Side-chain preferences of an antibody Fv against a Vibrio acetyltransferase

The target was an acetyltransferase from Vibrio, or possibly one domain of it, with this sequence: MTNFKHDEDQGRYQVEVAPNQWAHLDYSAQGEVLAITHTFVPDELRGQGCGKVLMETVLKDMEASGKKVKPICSYAVVYLQRQTQWQHLLAN

The binder was an antibody Fv, which started as: VH: QVQLVQSGAEVKKPGASVKVSCKASGYTFTNAEINWVRQATGQGLEWMGWIDLDSGGTGYAQKFQGRVTMTRNTSISTAYMELSSLRSEDTAVYYCARLDLNDLPLTLKYWGQGTTVTVSS VL: QSVLTQPPSVSAAPGQKVTISCSGSSSNIGYFGVSWYQQLPGTAPKLLIYDNNKRPSGIPDRFSGSKSGTSATLGITGLQTGDEADYYCGTHDSELGPAIVFGGGTKLTVL

Structure prediction before any mutation:
């Protein structure tokens, strides 16, 4: 039920992580593999769980679209190393 | 405000086990990891492992694999670290520290007061 | 031997400035954000700097951080006697699994 927008041409997800507050995630595509290159959460929202809202929303949509994921940015690397429920999405 | 309060000092003999508790108060217990870090007298910080407070999933430093067990009880907002087959070099202050996976960046912002464990014959 | 290398000690006079270095590799400092921790005698570590150069609320701006390549630096200006402590750098490491790694610590003496 989280509002999000996905711009496939630009490789960007925008997620409404709080009312009228948007985070984003950038990726580059190599076929069916999406390499997550950047994440952004507004500084005023830090400490409120918004990074989890962003990642859970995006990973759920990537999974539903049949995609595999390659974490490049440091946040995505640590997130996917520790959130084992998503590790089936990791590209070989 | 997040607070982490640890159990009191322990004195153990070699070969025994110790279980240190870390009780969280303030905000949501389950939206984080607890990391355990120890420090021998006059030495540096040594990372031991983490536990995800939602799933109970763990990851341990290779040095402690097979001797350490990290658990949590969500109903009382408490994490535990148990270290078995104690030796004198396990004498240290043991800290719990909170890593909030839900925030950027990923860092150990909140630390418990430490629990001194002394292993002597 | 710690994964991250720090000088064992540094010193300077009150009011002066000091820097503390932290050397790592591409699998840690070169890839992840660096945090710095202050440990006053007999106390738990306290976060001073996160994500290379950001200060938590309540940390004065005379504490600063930077990163270049695989090295990070903590800077402290306007030294006070209350700054005498051990200082640790810390980060994640991608080759050691989902591990947190620390430097060996630097003892700061204010003379």
């Amino acid at each position: 039920m989280t509002n999000f927008k996905h711009d496939e041409d630009q490789g960007r997800y925008q997620v409404e992580v709080a009312p009228n507050q948007w985070a984003h995630l950038d990726y580059s595509a190599q076929g069916e593999v999406l390499a997550i290159t950047h994440t952004f959460v507004p500084d005023e929202l830090r400490g409120q769980g918004c990074g989890k809202v962003l990642m859970e929303t995006v990973l759920k949509d990537m999974e539903a679209s049949g995609k595999k994921v390659k974490p490049i940015c440091s946040y995505a690397v640590v997130y996917l190393q520790r959130q084992t429920q998503w590790q089936h999405l990791l590209a070989n | 405000q997040v607070q982490l309060v640890q159990s009191g000092a322990e004195v153990k003999k070699p070969g025994a086990s110790v279980k240190v508790s870390c009780k969280a108060s303030g905000y949501t217990f389950t939206n984080a990891e607890i990391n355990w870090v120890r420090q021998a007298t006059g030495q540096g910080l040594e990372w031991m492992g983490w536990i995800d407070l939602d799933s109970g999933g763990t990851g341990y430093a290779q040095k402690f694999q097979g001797r350490v067990t990290m658990t949590r009880n969500t109903s009382i907002s408490t994490a535990y670290m148990e270290l078995s087959s104690l030796r004198s070099e396990d004498t240290a202050v043991y800290y719990c520290a909170r890593l909030d996976l839900n925030d950027l960046p990923l860092t150990l912002k909140y630390w418990g007061q430490g629990t001194t464990v002394t292993v002597s014959s | 031997q710690s994964v991250l290398t720090q000088p064992p000690s540094v010193s300077a006079a009150p009011g002066q400035k000091v820097t503390i270095s932290c050397s790592g590799s591409s699998s840690n400092i070169g890839y992840f954000g660096v945090s710095w921790y202050q440990q006053l005698p007999g106390t738990a570590p306290k976060l001073l700097i996160y994500d290379n150069n950001k200060r938590p609320s309540g940390i004065p701006d005379r504490f600063s951080g930077s990163k270049s390549g695989t090295s990070a630096t903590l800077g402290i200006t306007g030294l006070q006697t209350g700054d005498e402590a051990d200082y640790y750098c810390g980060t994640h490491d991608s080759e050691l699994g989902p591990a947190i790694v620390f430097g060996g610590g630097t003892k700061l003496t204010v003379l």

The site comprised strand residues T39 to V41, a glycine-rich loop from R46 to G49 leading into a helix at C50 to K52, and a mostly helical stretch from I72 to T84. Binder residues carry the prefix VH or VL, and residues without a prefix belong to the target. Numbering is sequential along each chain and follows no antibody scheme. Every structure and effect described here came from a computer prediction, and none was measured.

Candidate 1. With VH E33→D and VL Y31→W, predicted affinity fell. VH E33 had formed a salt bridge with R82, while VL Y31 had hydrogen-bonded to the I72 backbone and rested against V77. The variant could not be placed reliably on the target. Aspartate has a shorter reach and tryptophan lacks the hydroxyl, so either mutation could have been responsible. The starting design remained the running best.

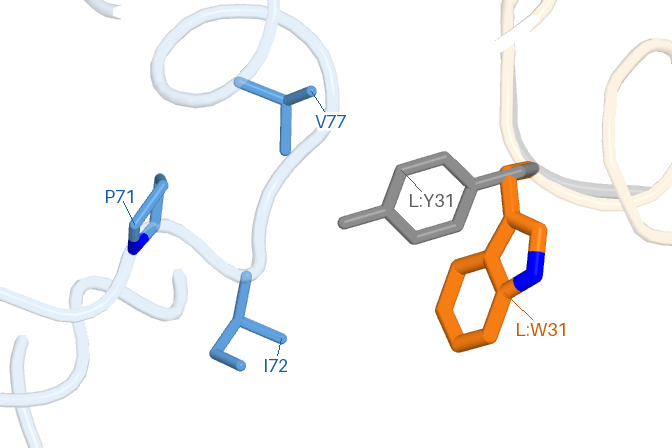
VL Y31→W is laid onto the earlier pose, with the old side chain gray, the new one orange, and target residues P71, I72 and V77 blue. In every panel, a dashed line is a polar contact in that particular model; some don't hold up in repeat predictions, and the text doesn't count them.

Candidate 2. VL H92→V left predicted affinity about level and was not kept. Histidine had packed against V78, which the smaller valine hardly reached. The Fv also shifted, and hydrogen bonds to the G47 backbone now came from VH R98 and VH D100 instead of VH D103, so gains may have offset losses.

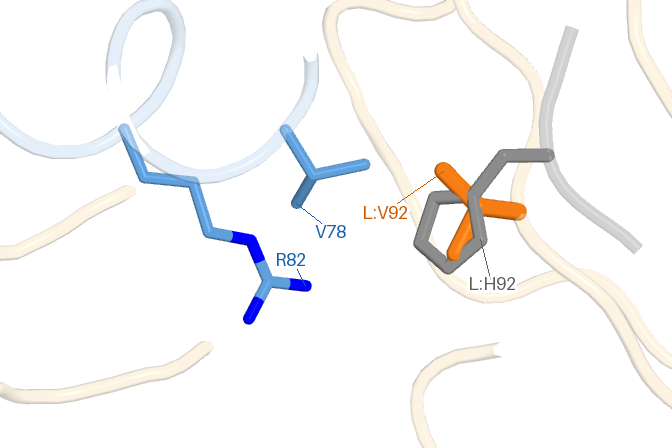
VL H92→V is shown beside V78 and R82.

Candidate 3. The calculation favored VL H92→F together with VL I100→V, both in CDR-L3. Phenylalanine kept the contact with V78, and VL P98 now joined it there. Valine gave up a marginal contact with R82, and VH E33 no longer packed against that arginine. A nonpolar ring plausibly suited the hydrophobic V78 better than histidine did, although the two mutations were not separated. Both entered the running best.

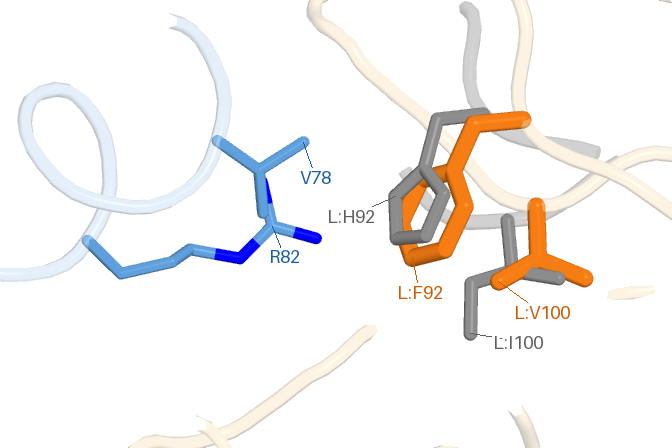
VL H92→F and VL I100→V are shown with V78 and R82.

Candidate 4. VL P98→L made little difference to predicted affinity, and the running best stood. Leucine traded contact with V78 for V77, while preserving the packing against Q81 and the backbone hydrogen bond to R82. This looked like an even exchange, even with VH Y27 newly reaching G47.

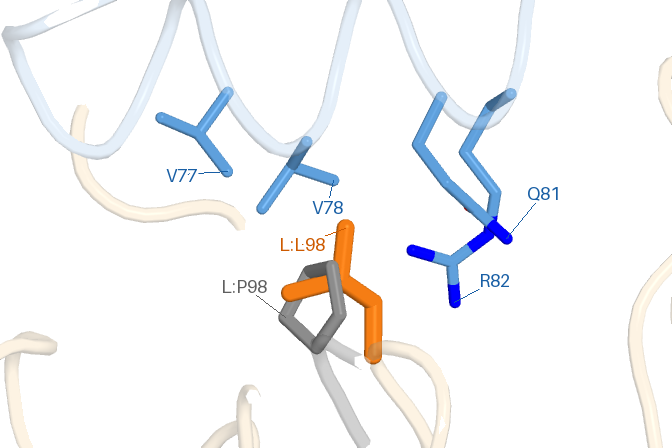
VL P98→L appears among V77, V78, Q81 and R82.

Candidate 5. Pairing VH S55→H with VH D103→Y made predicted affinity fall sharply. VH S55 in CDR-H2 had made no consistent contact, whereas VH D103 in CDR-H3 had hydrogen-bonded to the G47 backbone. No dependable binding arrangement emerged. A bulky ring may have crowded the glycine-rich loop, but the histidine could not be ruled out.

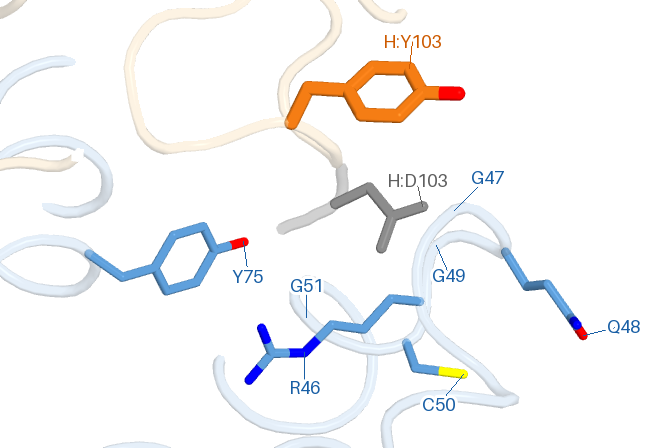
VH D103→Y is laid onto the earlier pose near R46 to G51 and Y75.

Candidate 6. VH W50→Y with VL Y31→L was disfavored by the calculation. The new tyrosine still lay against R82, as tryptophan had. Leucine, however, lost both the hydrogen bond to I72 and the packing against V77, and only grazed S74. That loss was the likelier cause, though neither mutation was tested alone.

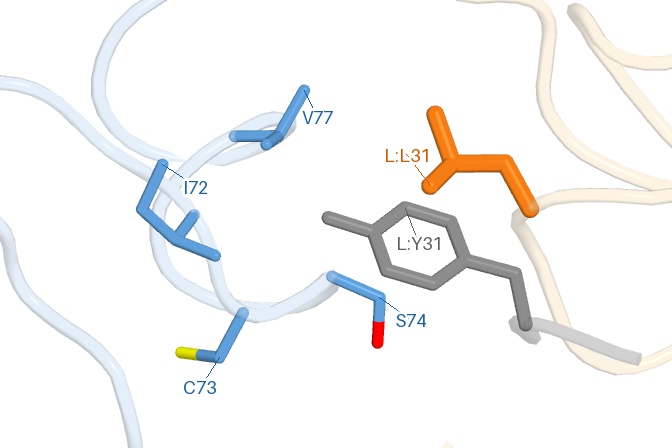
VL Y31→L is shown with I72, C73, S74 and V77.

Candidate 7. Predicted affinity fell with VL F92→Y. The ring still met V78, but VH L106 lost its packing against Y75 and V78, and VL P98 also came away from V78. Since only a hydroxyl had been added, its polarity or bulk probably disturbed this hydrophobic cluster.

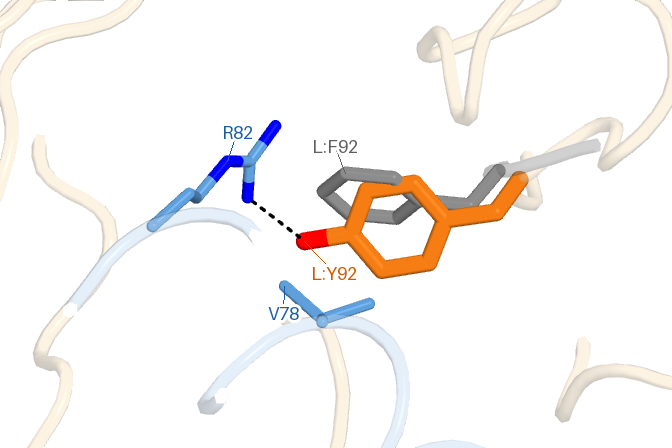
VL F92→Y appears next to V78 and R82.

Candidate 8. The calculation strongly disfavored VH N102→S combined with VH D103→R. The asparagine had lain against G49 and K52, and the aspartate had bonded to the G47 backbone. The new complex was too uncertain for its contacts to be read. A long, positive side chain near R46 and K52 may have been repelled, while the serine's share remained unknown.

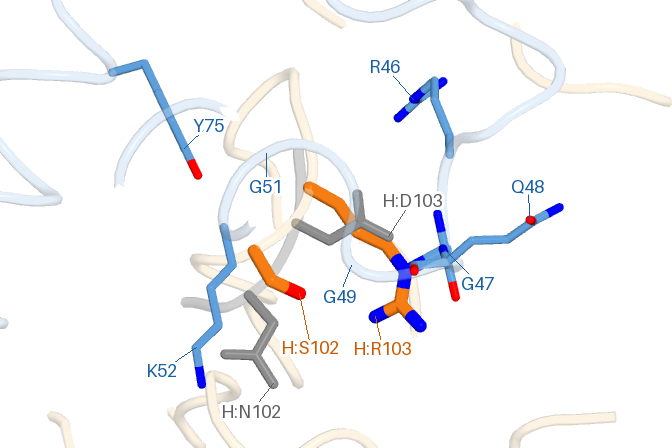
VH N102→S and VH D103→R are shown with R46 to G49, G51, K52 and Y75.

Candidate 9. After VH L106→H, predicted affinity fell. Histidine touched Y75 and V78 just as leucine had, although VL P98 lost its contact with V78. A polar ring was probably a poorer match for this nonpolar surface, since burying polar atoms costs them their hydrogen bonds to water.

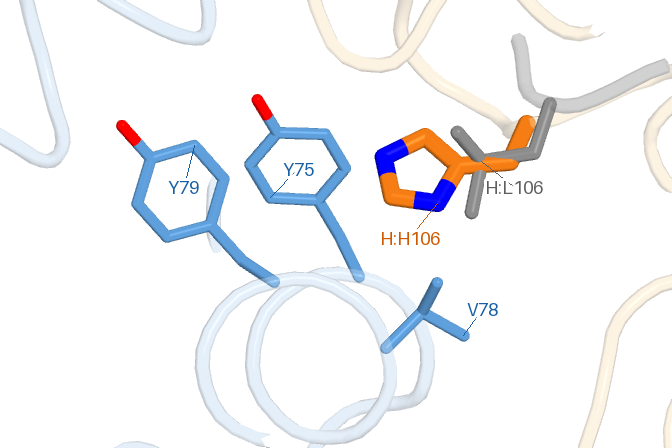
VH L106→H is shown against Y75, V78 and Y79.

Candidate 10. VH N102→G produced a large rise in predicted affinity and was carried into the running best. Asparagine had packed against G49 and K52, whereas glycine made backbone-to-backbone hydrogen bonds with C50 and G51. The first turn of a helix offers unpaired NH groups, and a flexible residue without a side chain may have let CDR-H3 meet them with less strain. The starting design had made such bonds with asparagine, so their presence alone did not explain the gain.

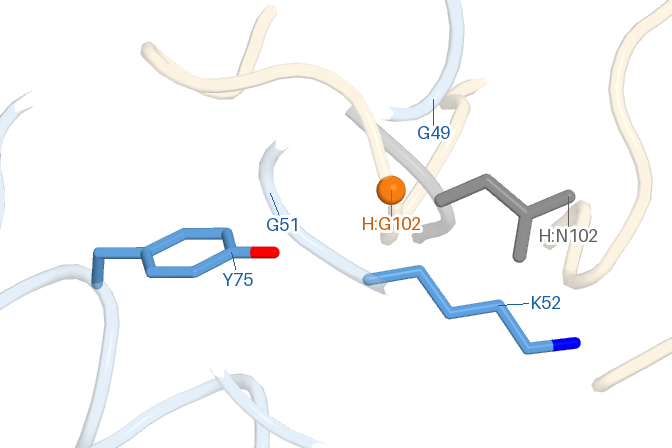
VH N102→G appears with G49, G51, K52 and Y75.

Candidate 11. VH N31→G plus VH D103→N was disfavored by the calculation. In CDR-H1, glycine gave up most of the contact with K52. In CDR-H3, asparagine stayed against G47 but bonded to the backbone of Q48 and G49 instead. Either the lost packing or the removal of a negative charge near R46 could have accounted for the decline.

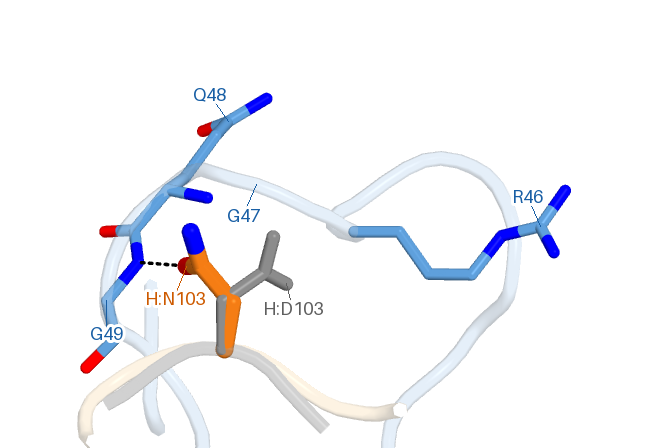
VH D103→N is shown along R46, G47, Q48 and G49.

Candidate 12. With VH D52→N, predicted affinity was essentially unchanged, and the mutation was set aside. Both side chains only brushed R82 and Q83, so the charge apparently contributed little in this setting.

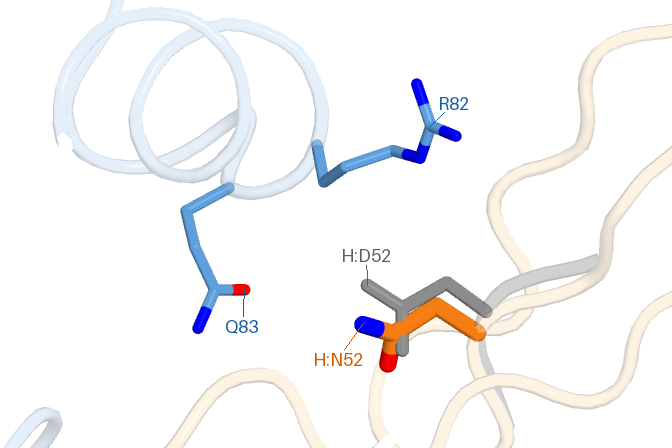
VH D52→N appears beside R82 and Q83.

Candidate 13. The calculation was indifferent to VH P105→Y with VL G97→H, and neither was kept. Tyrosine leaned on R46 as proline had, and histidine retained glycine's hydrogen bond to Q81, which ran through the binder's backbone and needed no side chain. VH L104 gained packing against T39 and F40 without an evident net benefit.

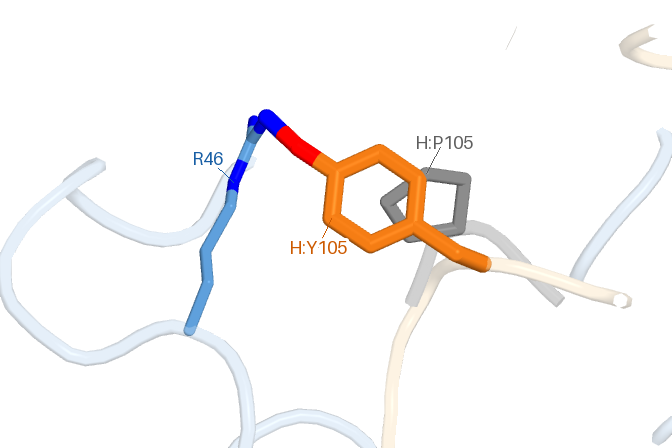
VH P105→Y is shown next to R46.

Candidate 14. Predicted affinity fell steeply with VH D52→G and VH L101→G. The first mutation removed only faint contacts with R82 and Q83. The second preserved the backbone hydrogen bond to Y75 but took away leucine's packing against R82. That loss seemed the more serious, although the pair was not separated and two new glycines might also have loosened the loops.

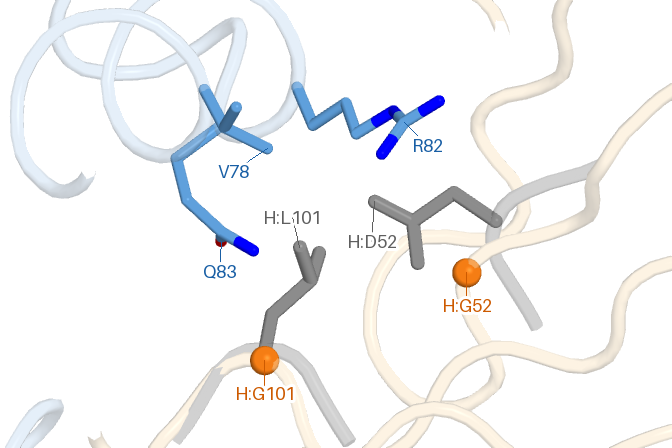
VH L101→G and VH D52→G are shown with V78, R82 and Q83.

Candidate 15. VL F32→L with VL P98→I was heavily disfavored by the calculation. Leucine stayed on S74 but moved from V78 to V77, while isoleucine kept proline's contacts except for V77. The Fv shifted, so that VH L101 left R82 and VL Y31 lost its bond to I72. These indirect losses may have outweighed gains such as a salt bridge between VH D54 and K52. Which mutation drove the shift was unclear.

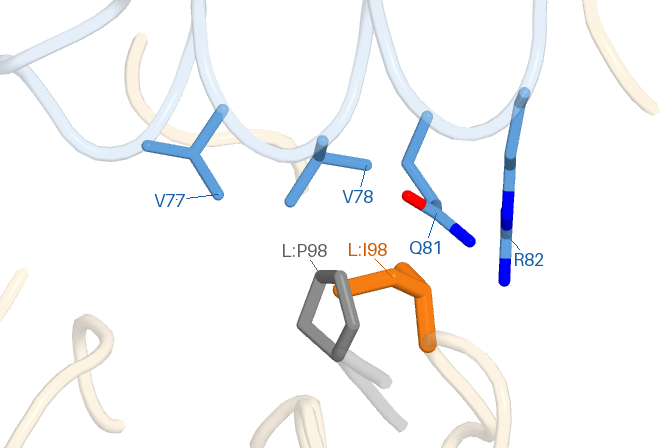
VL P98→I appears among V77, V78, Q81 and R82.

Candidate 16. When VH D52→N and VL P98→L were combined, predicted affinity rose, giving a new running best. Where aspartate had scarcely reached the target, asparagine now hydrogen-bonded to Q83 and the R82 backbone. Leucine released V78 but kept V77, Q81 and the backbone bond to R82, and VH L104 extended onto T39 and F40. Each mutation had been neutral alone, so they may have cooperated. However, VL P98→L had been tried before VH N102→G was in place, and the changed background could also have mattered.

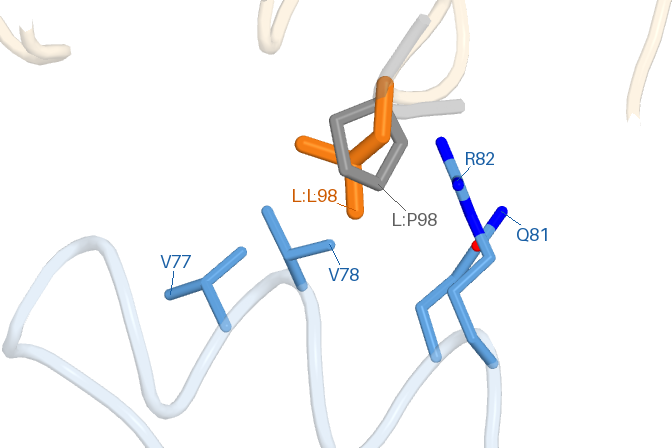
VL P98→L is shown with V77, V78, Q81 and R82.

Candidate 16 was the best overall, with a confidently modelled interface and a predicted affinity far above that of the start. It carried VH D52→N, VH N102→G, VL H92→F, VL P98→L and VL I100→V, giving this sequence: VH: QVQLVQSGAEVKKPGASVKVSCKASGYTFTNAEINWVRQATGQGLEWMGWINLDSGGTGYAQKFQGRVTMTRNTSISTAYMELSSLRSEDTAVYYCARLDLGDLPLTLKYWGQGTTVTVSS VL: QSVLTQPPSVSAAPGQKVTISCSGSSSNIGYFGVSWYQQLPGTAPKLLIYDNNKRPSGIPDRFSGSKSGTSATLGITGLQTGDEADYYCGTFDSELGLAVVFGGGTKLTVL

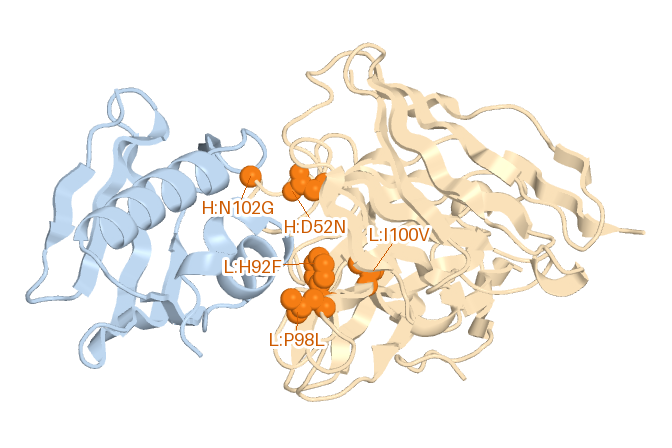
The whole final complex is shown with the target pale blue, the binder pale orange, and side chains that differ from the start as orange spheres.

Taken together, the predictions favored a binder that met the helix start at C50 to K52 with bare backbone, through glycine at VH 102. Around Y75 and V78 they favored nonpolar side chains, with phenylalanine at VL 92 and leucine at VH 106. The neighboring VH L104, never varied, covered T39 to V41. R82 was surrounded by the acid of VH E33, the ring of VH W50 and the hydrophobic side chain of VH L101, while VH N52 and VL L98 were favored together at that end of the helix. The case for keeping VH E33, VH L101, VH D103 and the aromatic VL Y31 and VL F32 was less direct, because it came from paired mutations.

The predictions disfavored adding polar groups to the cluster around V78. They also disfavored variants that put bulky or positive residues at VH 103, trimmed the side chains packed around R82, or removed the hydroxyl of VL Y31. VH 105 and VL 97 were more tolerant, accepting larger residues without an appreciable predicted gain or loss.